Client: My target is an ImmA/IrrE family metallo-endopeptidase from Microbacteriaceae, possibly just one domain of it, and my binder is a nanobody.

Target: MSIHGSRLDDDLLGMFSPTESRIYFDLRLTPIERRSVIAHELGHAYYGHECDNRANERQANIYAARLLIEPEAYARAEVLSSNAHDIADELGVLEILVSTYREHCLHRVGDTTYTDSRMGAGQWLHRFETAPAHA

Starting nanobody: QVQLVESGGGLVQAGGSLRLSCAASGSTFSVARTGWYRQAPGKQRELVATISSSGSTYYADSVKGRFTISRDNAKNTVYLQMNSLKPEDTAVYYCRHWIIVDWRYETYWGQGTQVTVSS

Here is the predicted structure of the unmutated complex.
């Protein structure tokens, strides 16, 4: 697996080439944006995706969100602001990864119902400490 | 949806200065890059300057040293300071935002603001 910077077509931020075993990221990305893009493409590589579809994109998004977003950092950022854009800026990730993380974390906290500012860092830390098997 | 509001155009004497503003409103999405373009009558639209979200800049040779692009992230506003203006700078100036949505760039254009430099 190799990672290369390239000037990609028009609207693309990154791509995974399974035949080359290579990730491309667009040279116009800042280092912060690049982190999120590479993590997303690593998700495609991890799952062996060969085509774009909604399921594959969702898997790659979840992979990237778990790779880049630490529970403690998320909890601190959420206390400061519940706005996904503000959280993304604080965490140094693209906003779609914050949105992905929220959706996945809320679903995986089990029986506990969370409210806005009262979910707190402790609940996020506890959730990750009790998560099941490793990949 | 994103709306771009341009301001600061007008009539100015050669050698004068103008400051263009491009404010993004109604958006919570990350603005990855902003560019100023200009189009004089009978000519194709040309890139003037760009600034990335981290502040990295590029200038066309025809404006280098005279124009300065800057951004105020708190206001979601990008400025183009134009000094030592020449009649050749007369054009409609457009701002363009590249916004990252999902894993693609989405592009938005302003309506344009007229800059007229008289000799």
């Amino acid at each position: 697996m190799s990672i290369h910077g390239s000037r990609l077509d028009d609207d693309l931020l990154g791509m995974f080439s399974p035949t080359e075993s290579r990730i491309y990221f667009d040279l116009r990305l800042t280092p912060i944006e690049r982190r999120s893009v590479i993590a997303h493409e690593l998700g495609h590589a991890y799952y062996g995706h060969e085509c774009d579809n909604r399921a594959n994109e969702r898997q790659a998004n979840i992979y990237a969100a778990r790779l880049l977003i630490e529970p403690e950092a998320y909890a601190r950022a959420e206390v400061l602001s519940s706005n996904a854009h503000d959280i993304a800026d604080e965490l140094g990730v693209l906003e779609i990864l914050v949105s992905t993380y929220r959706e996945h974390c809320l679903h995986r906290v089990g029986d506990t119902t969370y409210t806005d500012s009262r979910m707190g860092a402790g609940q996020w830390l506890h959730r990750f400490e009790t998560a099941p098997a490793h990949a | 949806q994103v709306q771009l509001v341009e301001s600061g155009g007008g009539l100015v004497q050669a050698g004068g200065s103008l400051r263009l503003s491009c404010a993004a409103s109604g958006s919570t999405f990350s603005v990855a890059r902003t560019g100023w373009y200009r189009q004089a009558p009978g000519k194709q639209r040309e890139l003037v300057a760009t600034i990335s979200s981290s502040g990295s800049t590029y200038y066309a040779d025809s404006v280098k040293g005279r124009f300065t692009i800057s951004r105020d992230n708190a206001k979601n506003t990008v400025y183009l300071q134009m000094n030592s203006l020449k009649p050749e700078d007369t054009a409609v100036y457009y701002c363009r935002h590249w916004i990252i949505v999902d894993w693609r760039y989405e592009t938005y254009w302003g309506q344009g603001t007229q800059v007229t430099v008289s000799s």

Where do they meet?

Consultant: The site combines target helices, including E33, H40, N61, H85 and I96, with loop residues such as D11 to L13 and T30, and strand residue D26. Numbering is sequential along each chain, without an antibody scheme. Every structure and binding effect here is a prediction, not an experimental finding. The starting design is the first incumbent, the best so far, on which each variant is built.

Client: Is D102W likely to hurt the interaction?

Consultant: Yes, it is predicted to hurt badly. Binder D102, in CDR3, rests against target I96. With tryptophan there, no reliable pose emerges, so there are no new contacts to inspect. A hydrophobic neighbour does not guarantee room for a large ring.

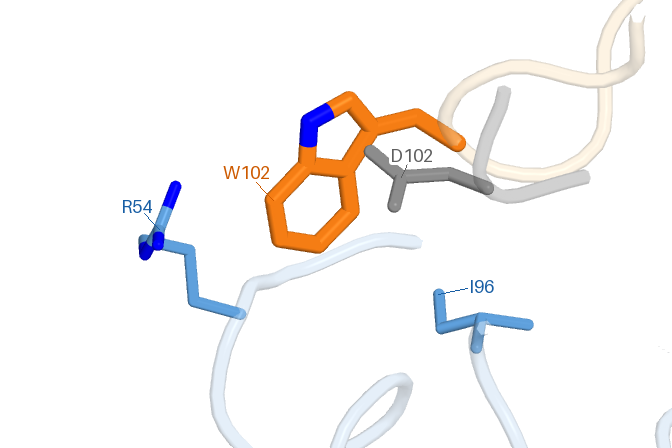
D102W beside target R54 and I96, with the old side chain gray, the new one orange and target residues blue. The close-ups each come from a single predicted structure, whose polar contacts are dashed; the text follows the consensus of the predictions, so the two can differ.

Client: Is complex formation favoured or disfavoured by D102T?

Consultant: Strongly disfavoured, in the prediction. Threonine is close to aspartate in size, yet the complex again cannot be placed with confidence. Since small and large replacements both lose, I infer that the aspartate's charge or its shaping of the loop matters, which its contact with target I96 does not reveal.

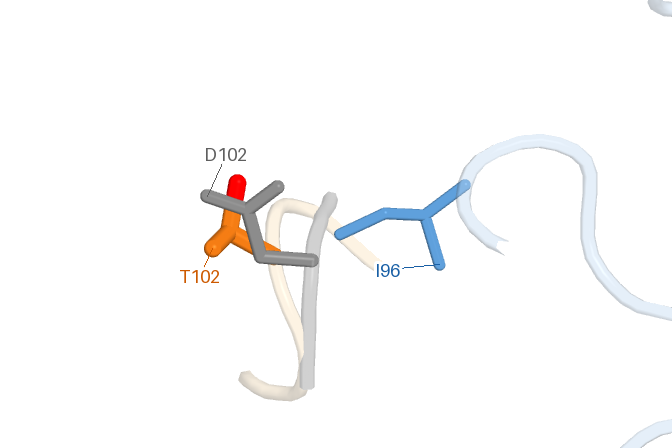
D102T beside target I96.

Client: Does I100L compromise binding relative to the incumbent?

Consultant: Yes, it compromises predicted binding. Binder I100, in CDR3, nestles against target L13, E33 and L94, while the leucine variant has no dependable pose. Leucine is just as greasy but branches farther from the backbone, so shape probably matters here.

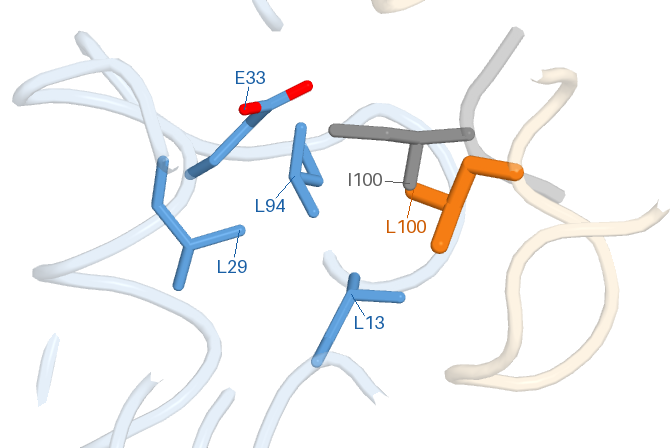
I100L among target L13, L29, E33 and L94.

Client: Would S54E hurt the interaction?

Consultant: No, it is expected to stay about the same, so the incumbent stands. Binder S54, in CDR2, only grazes target T30. Glutamate lies more fully against it, with no evident benefit.

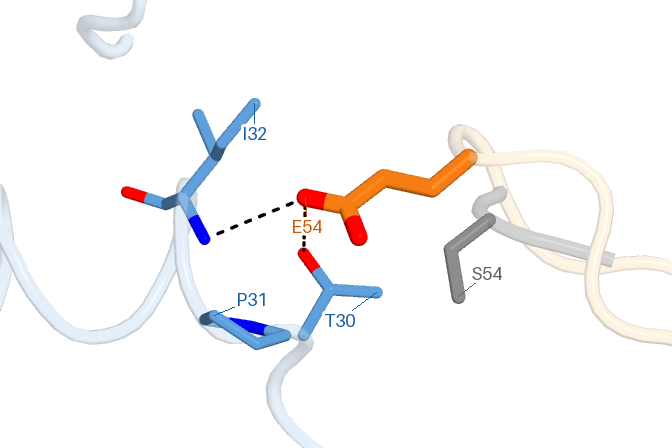
S54E near target T30, P31 and I32.

Client: Is the complex favoured or disfavoured by Y105R?

Consultant: Disfavoured, as modelled. Binder Y105, in CDR3, makes a backbone-to-backbone hydrogen bond with target D11, lies against D11, L12 and L13, and hydrogen-bonds to D26. Arginine might seem suited to those aspartates, but it yields no trustworthy pose, perhaps because it cannot replace the ring's packing.

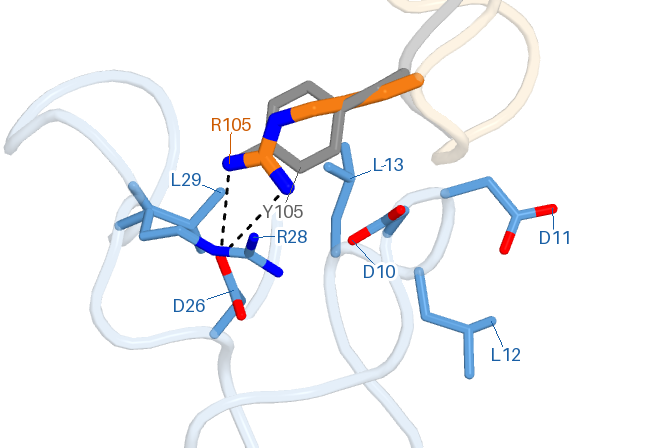
Y105R with target D10 to L13, D26, R28 and L29.

Client: Does R104L compromise binding?

Consultant: Yes, the prediction is weaker binding. Binder R104, in CDR3, leans on target D11, and with leucine the binder's placement becomes uncertain. The edit removes both a positive charge and a flat side-chain end, and this variant cannot tell us which matters.

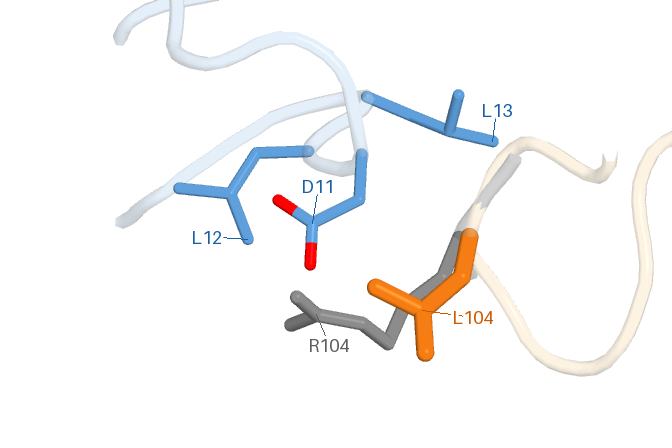
R104L beside target D11, L12 and L13.

Client: Is S54D likely to hurt?

Consultant: No, it is predicted to help greatly, and this variant becomes the incumbent. Aspartate settles against target T30, which serine only brushed, and binder S30 in CDR1 gains a hydrogen bond to target H85. T30 lies just before a helix begins, where negative charge is often welcome. Glutamate also reaches T30 without helping, so the shorter side chain may position that charge better, though the contacts alone do not explain so large a gain.

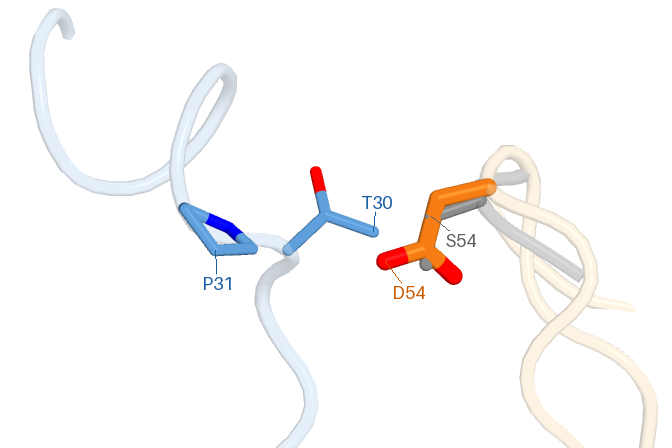
S54D near target T30 and P31.

Client: Does D54K favour or disfavour the complex?

Consultant: It heavily disfavours the modelled complex. Lysine leaves target T30 for D89. Binder R33 gains a salt bridge with target E33, but the hydrogen bonds from binder S30 to target H85 and binder S53 to target E33 disappear. The long, positive side chain seems to pull the binder into a poorer arrangement, so D54 stays.

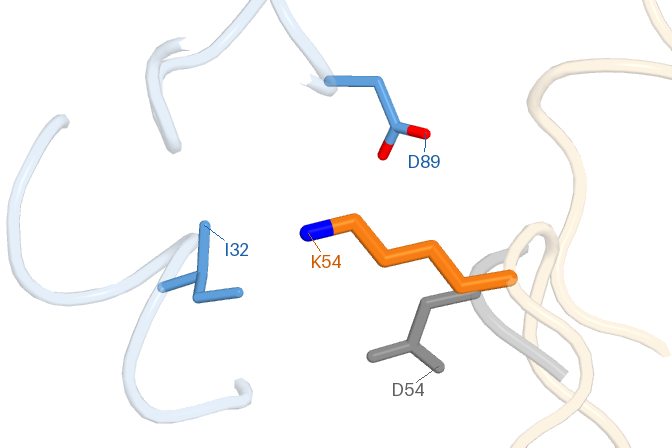
D54K with target I32 and D89, the old binder laid onto the new pose.

Client: Does Y105I compromise binding against this incumbent?

Consultant: Yes, severely, by prediction. No credible pose remains. Isoleucine has no hydroxyl to offer target D26, and it probably cannot cover D11 to L13 as the flat tyrosine ring does.

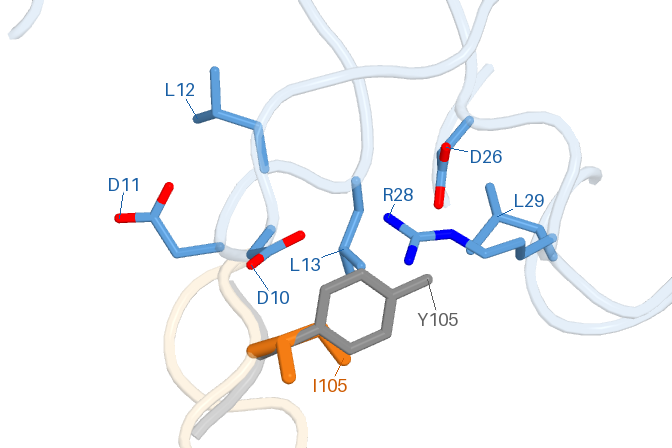
Y105I with target D10 to L13, D26, R28 and L29.

Client: Is R104F likely to hurt the interaction?

Consultant: No, it should help, according to the prediction, and the new incumbent carries it along with D54. Phenylalanine keeps arginine's contact with target D11 and adds L12. In CDR1, binder F29 now rests on target H85, while binder S30 loses its hydrogen bond there. Positive charge is evidently dispensable at 104. Given leucine's loss, I suspect the position wants a long side chain with a flat end, which arginine and phenylalanine share.

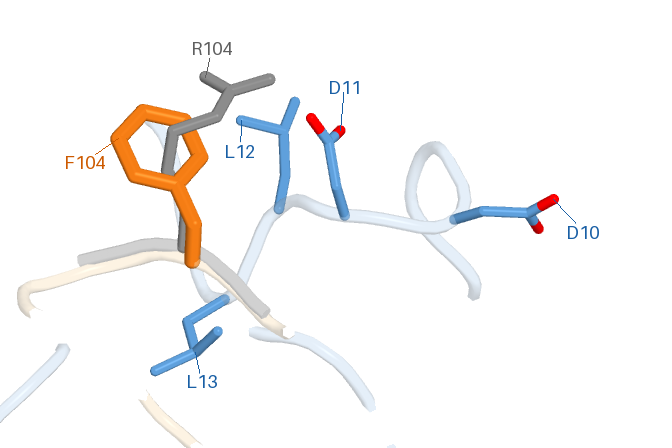
R104F beside target D10 to L13.

Client: Is complex formation favoured or disfavoured by S53Y?

Consultant: The prediction disfavours it. Binder S53, in CDR2, hydrogen-bonds to target E33. Tyrosine instead reaches target D89, lying against it and hydrogen-bonding to it, while binder Y105 loses the packing it has on target D26 in the incumbent. The new contacts apparently do not repay the old.

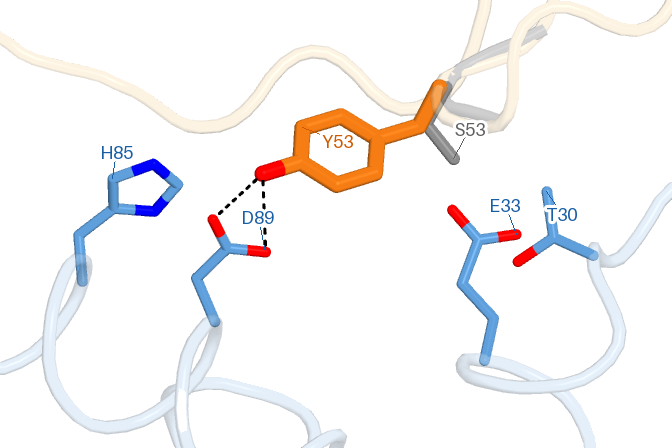
S53Y with target T30, E33, H85 and D89.

Client: Does S53R compromise binding?

Consultant: Yes, computed binding suffers. Arginine trades the hydrogen bond to target E33 for a salt bridge with D89, and binder Y105 again loses its packing on target D26. Both long replacements seem to overshoot the partner that little serine reaches, so S53 stays.

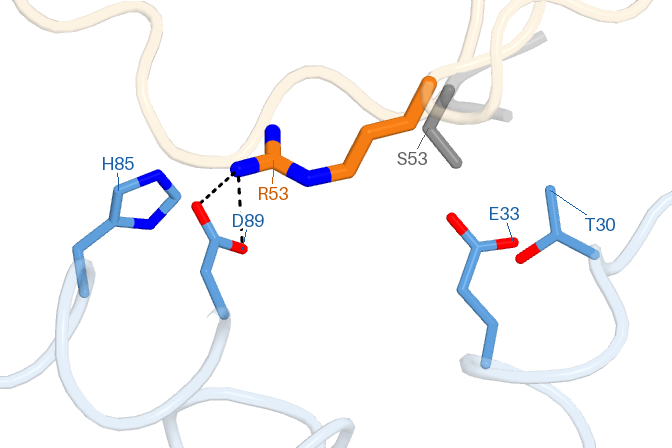
S53R with target T30, E33, H85 and D89.

Client: Would Y105L hurt the interaction?

Consultant: Yes, a large loss is predicted. Leucine keeps the backbone hydrogen bond with target D11 and still touches L13, but gives up packing on D11, L12 and D26 and the hydrogen bond to D26. Binder F29 also comes off target H85. Taken with arginine and isoleucine, this suggests that the backbone bond is not enough without tyrosine's ring and hydroxyl, though no variant separates those two.

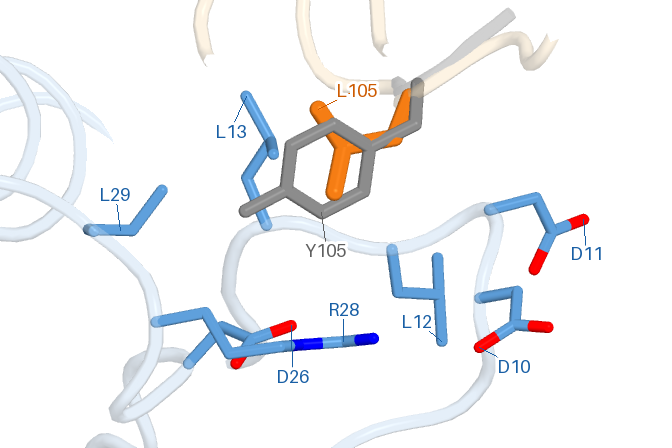
Y105L with target D10 to L13, D26, R28 and L29.

Client: Is the complex favoured or disfavoured by W103T?

Consultant: Sharply disfavoured, as computed. Binder W103, in CDR3, sits among target S36, V37, H40, L94, I96 and L97. It hydrogen-bonds to H40 and N61, and its backbone pairs with that of L13. The threonine variant finds no convincing pose, presumably because so small a side chain leaves this largely hydrophobic pocket empty.

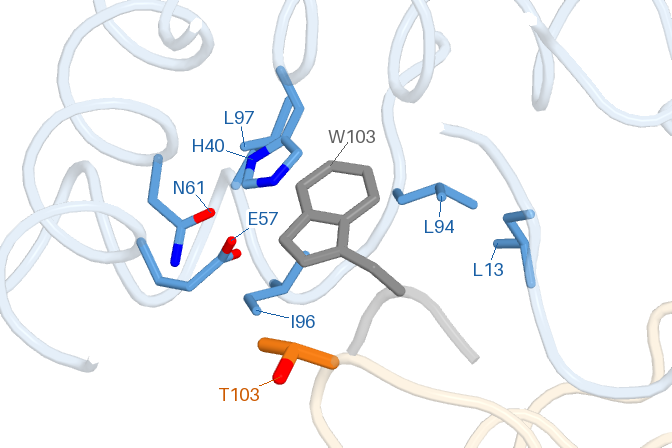
W103T with target L13, H40, E57, N61, L94, I96 and L97, the variant laid onto the earlier design's pose.

Client: Does D54K compromise binding now that the incumbent has F104?

Consultant: Yes, the predicted loss is large here too. Lysine abandons target T30 and only skims D89. Binder F29 loses target H85, and binder R33 moves off target R28. Even separating those positive charges does not make up for the edit, which supports a preference for the short acid at 54.

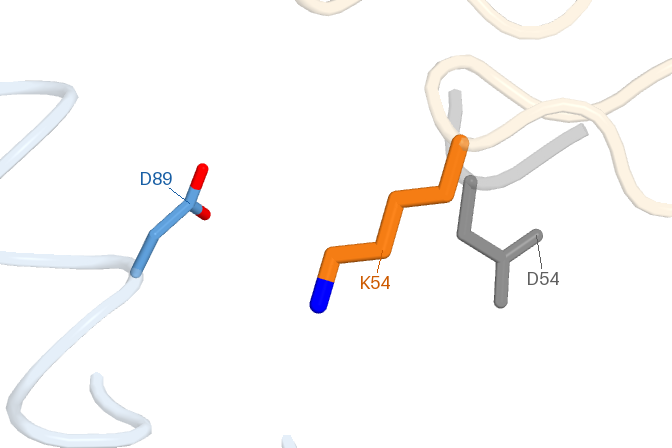
D54K near target D89, the old binder laid onto the new pose.

Client: Is I100F likely to hurt?

Consultant: Yes, it is expected to hurt a great deal. Isoleucine's fit against target L13, E33 and L94 gives way to an uncertain pose. With leucine also losing, I infer a snug space that suits a compact side chain branched near the backbone.

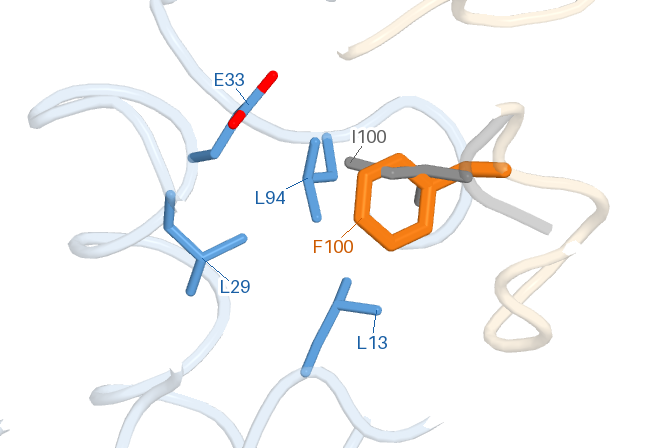
I100F with target L13, L29, E33 and L94, the variant laid onto the earlier design's pose.

Client: Is complex formation favoured or disfavoured by S30N?

Consultant: Favoured, in the prediction, so this variant becomes the incumbent. Binder S30, in CDR1, makes only glancing contact with target H85 and E95, whereas asparagine hydrogen-bonds to both. Its amide reaches farther and can both donate and accept, which plausibly suits this polar pair.

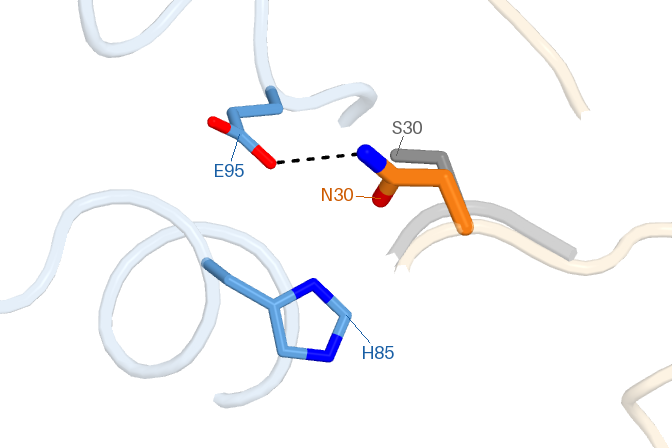
S30N with target H85 and E95.

Client: Which design is best overall?

Consultant: The one carrying S30N, S54D and R104F. It has a confidently modelled interface and is predicted to bind far better than the start.

Final nanobody: QVQLVESGGGLVQAGGSLRLSCAASGSTFNVARTGWYRQAPGKQRELVATISSDGSTYYADSVKGRFTISRDNAKNTVYLQMNSLKPEDTAVYYCRHWIIVDWFYETYWGQGTQVTVSS

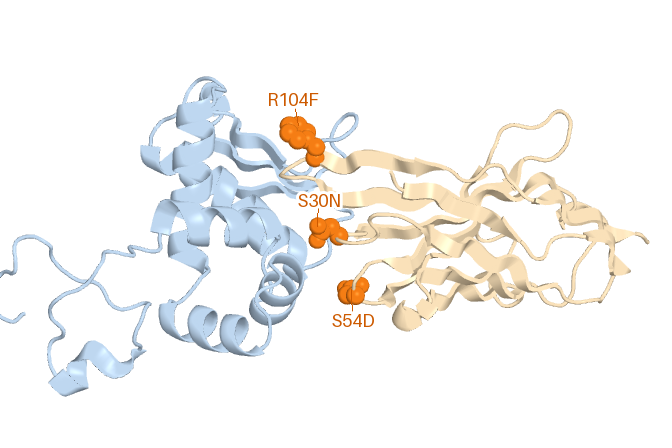
The whole final complex, with the target pale blue, the binder pale orange and side chains that differ from the start as orange spheres.

Client: What does this target want from a binder?

Consultant: The predictions favour a CDR3 core of closely fitted side chains: tryptophan at 103 in the pocket by target H40 and I96, isoleucine at 100 against L13 and L94, and aspartate at 102 beside I96. Along the target's D11 to L13 loop they favour aromatics, with phenylalanine at 104 and a tyrosine at 105 that also bonds to D26.

Around that core they favour short polar residues: asparagine at 30 for target H85 and E95, serine at 53 for E33, and aspartate at 54 against T30.

They disfavour aliphatic substitutes at 104 and 105, arginine at 105, shrinking 103, and reshaping 100 or 102. Also avoid long side chains at 53 and lysine at 54, which stray toward target D89 and lose the contacts associated with better predicted binding.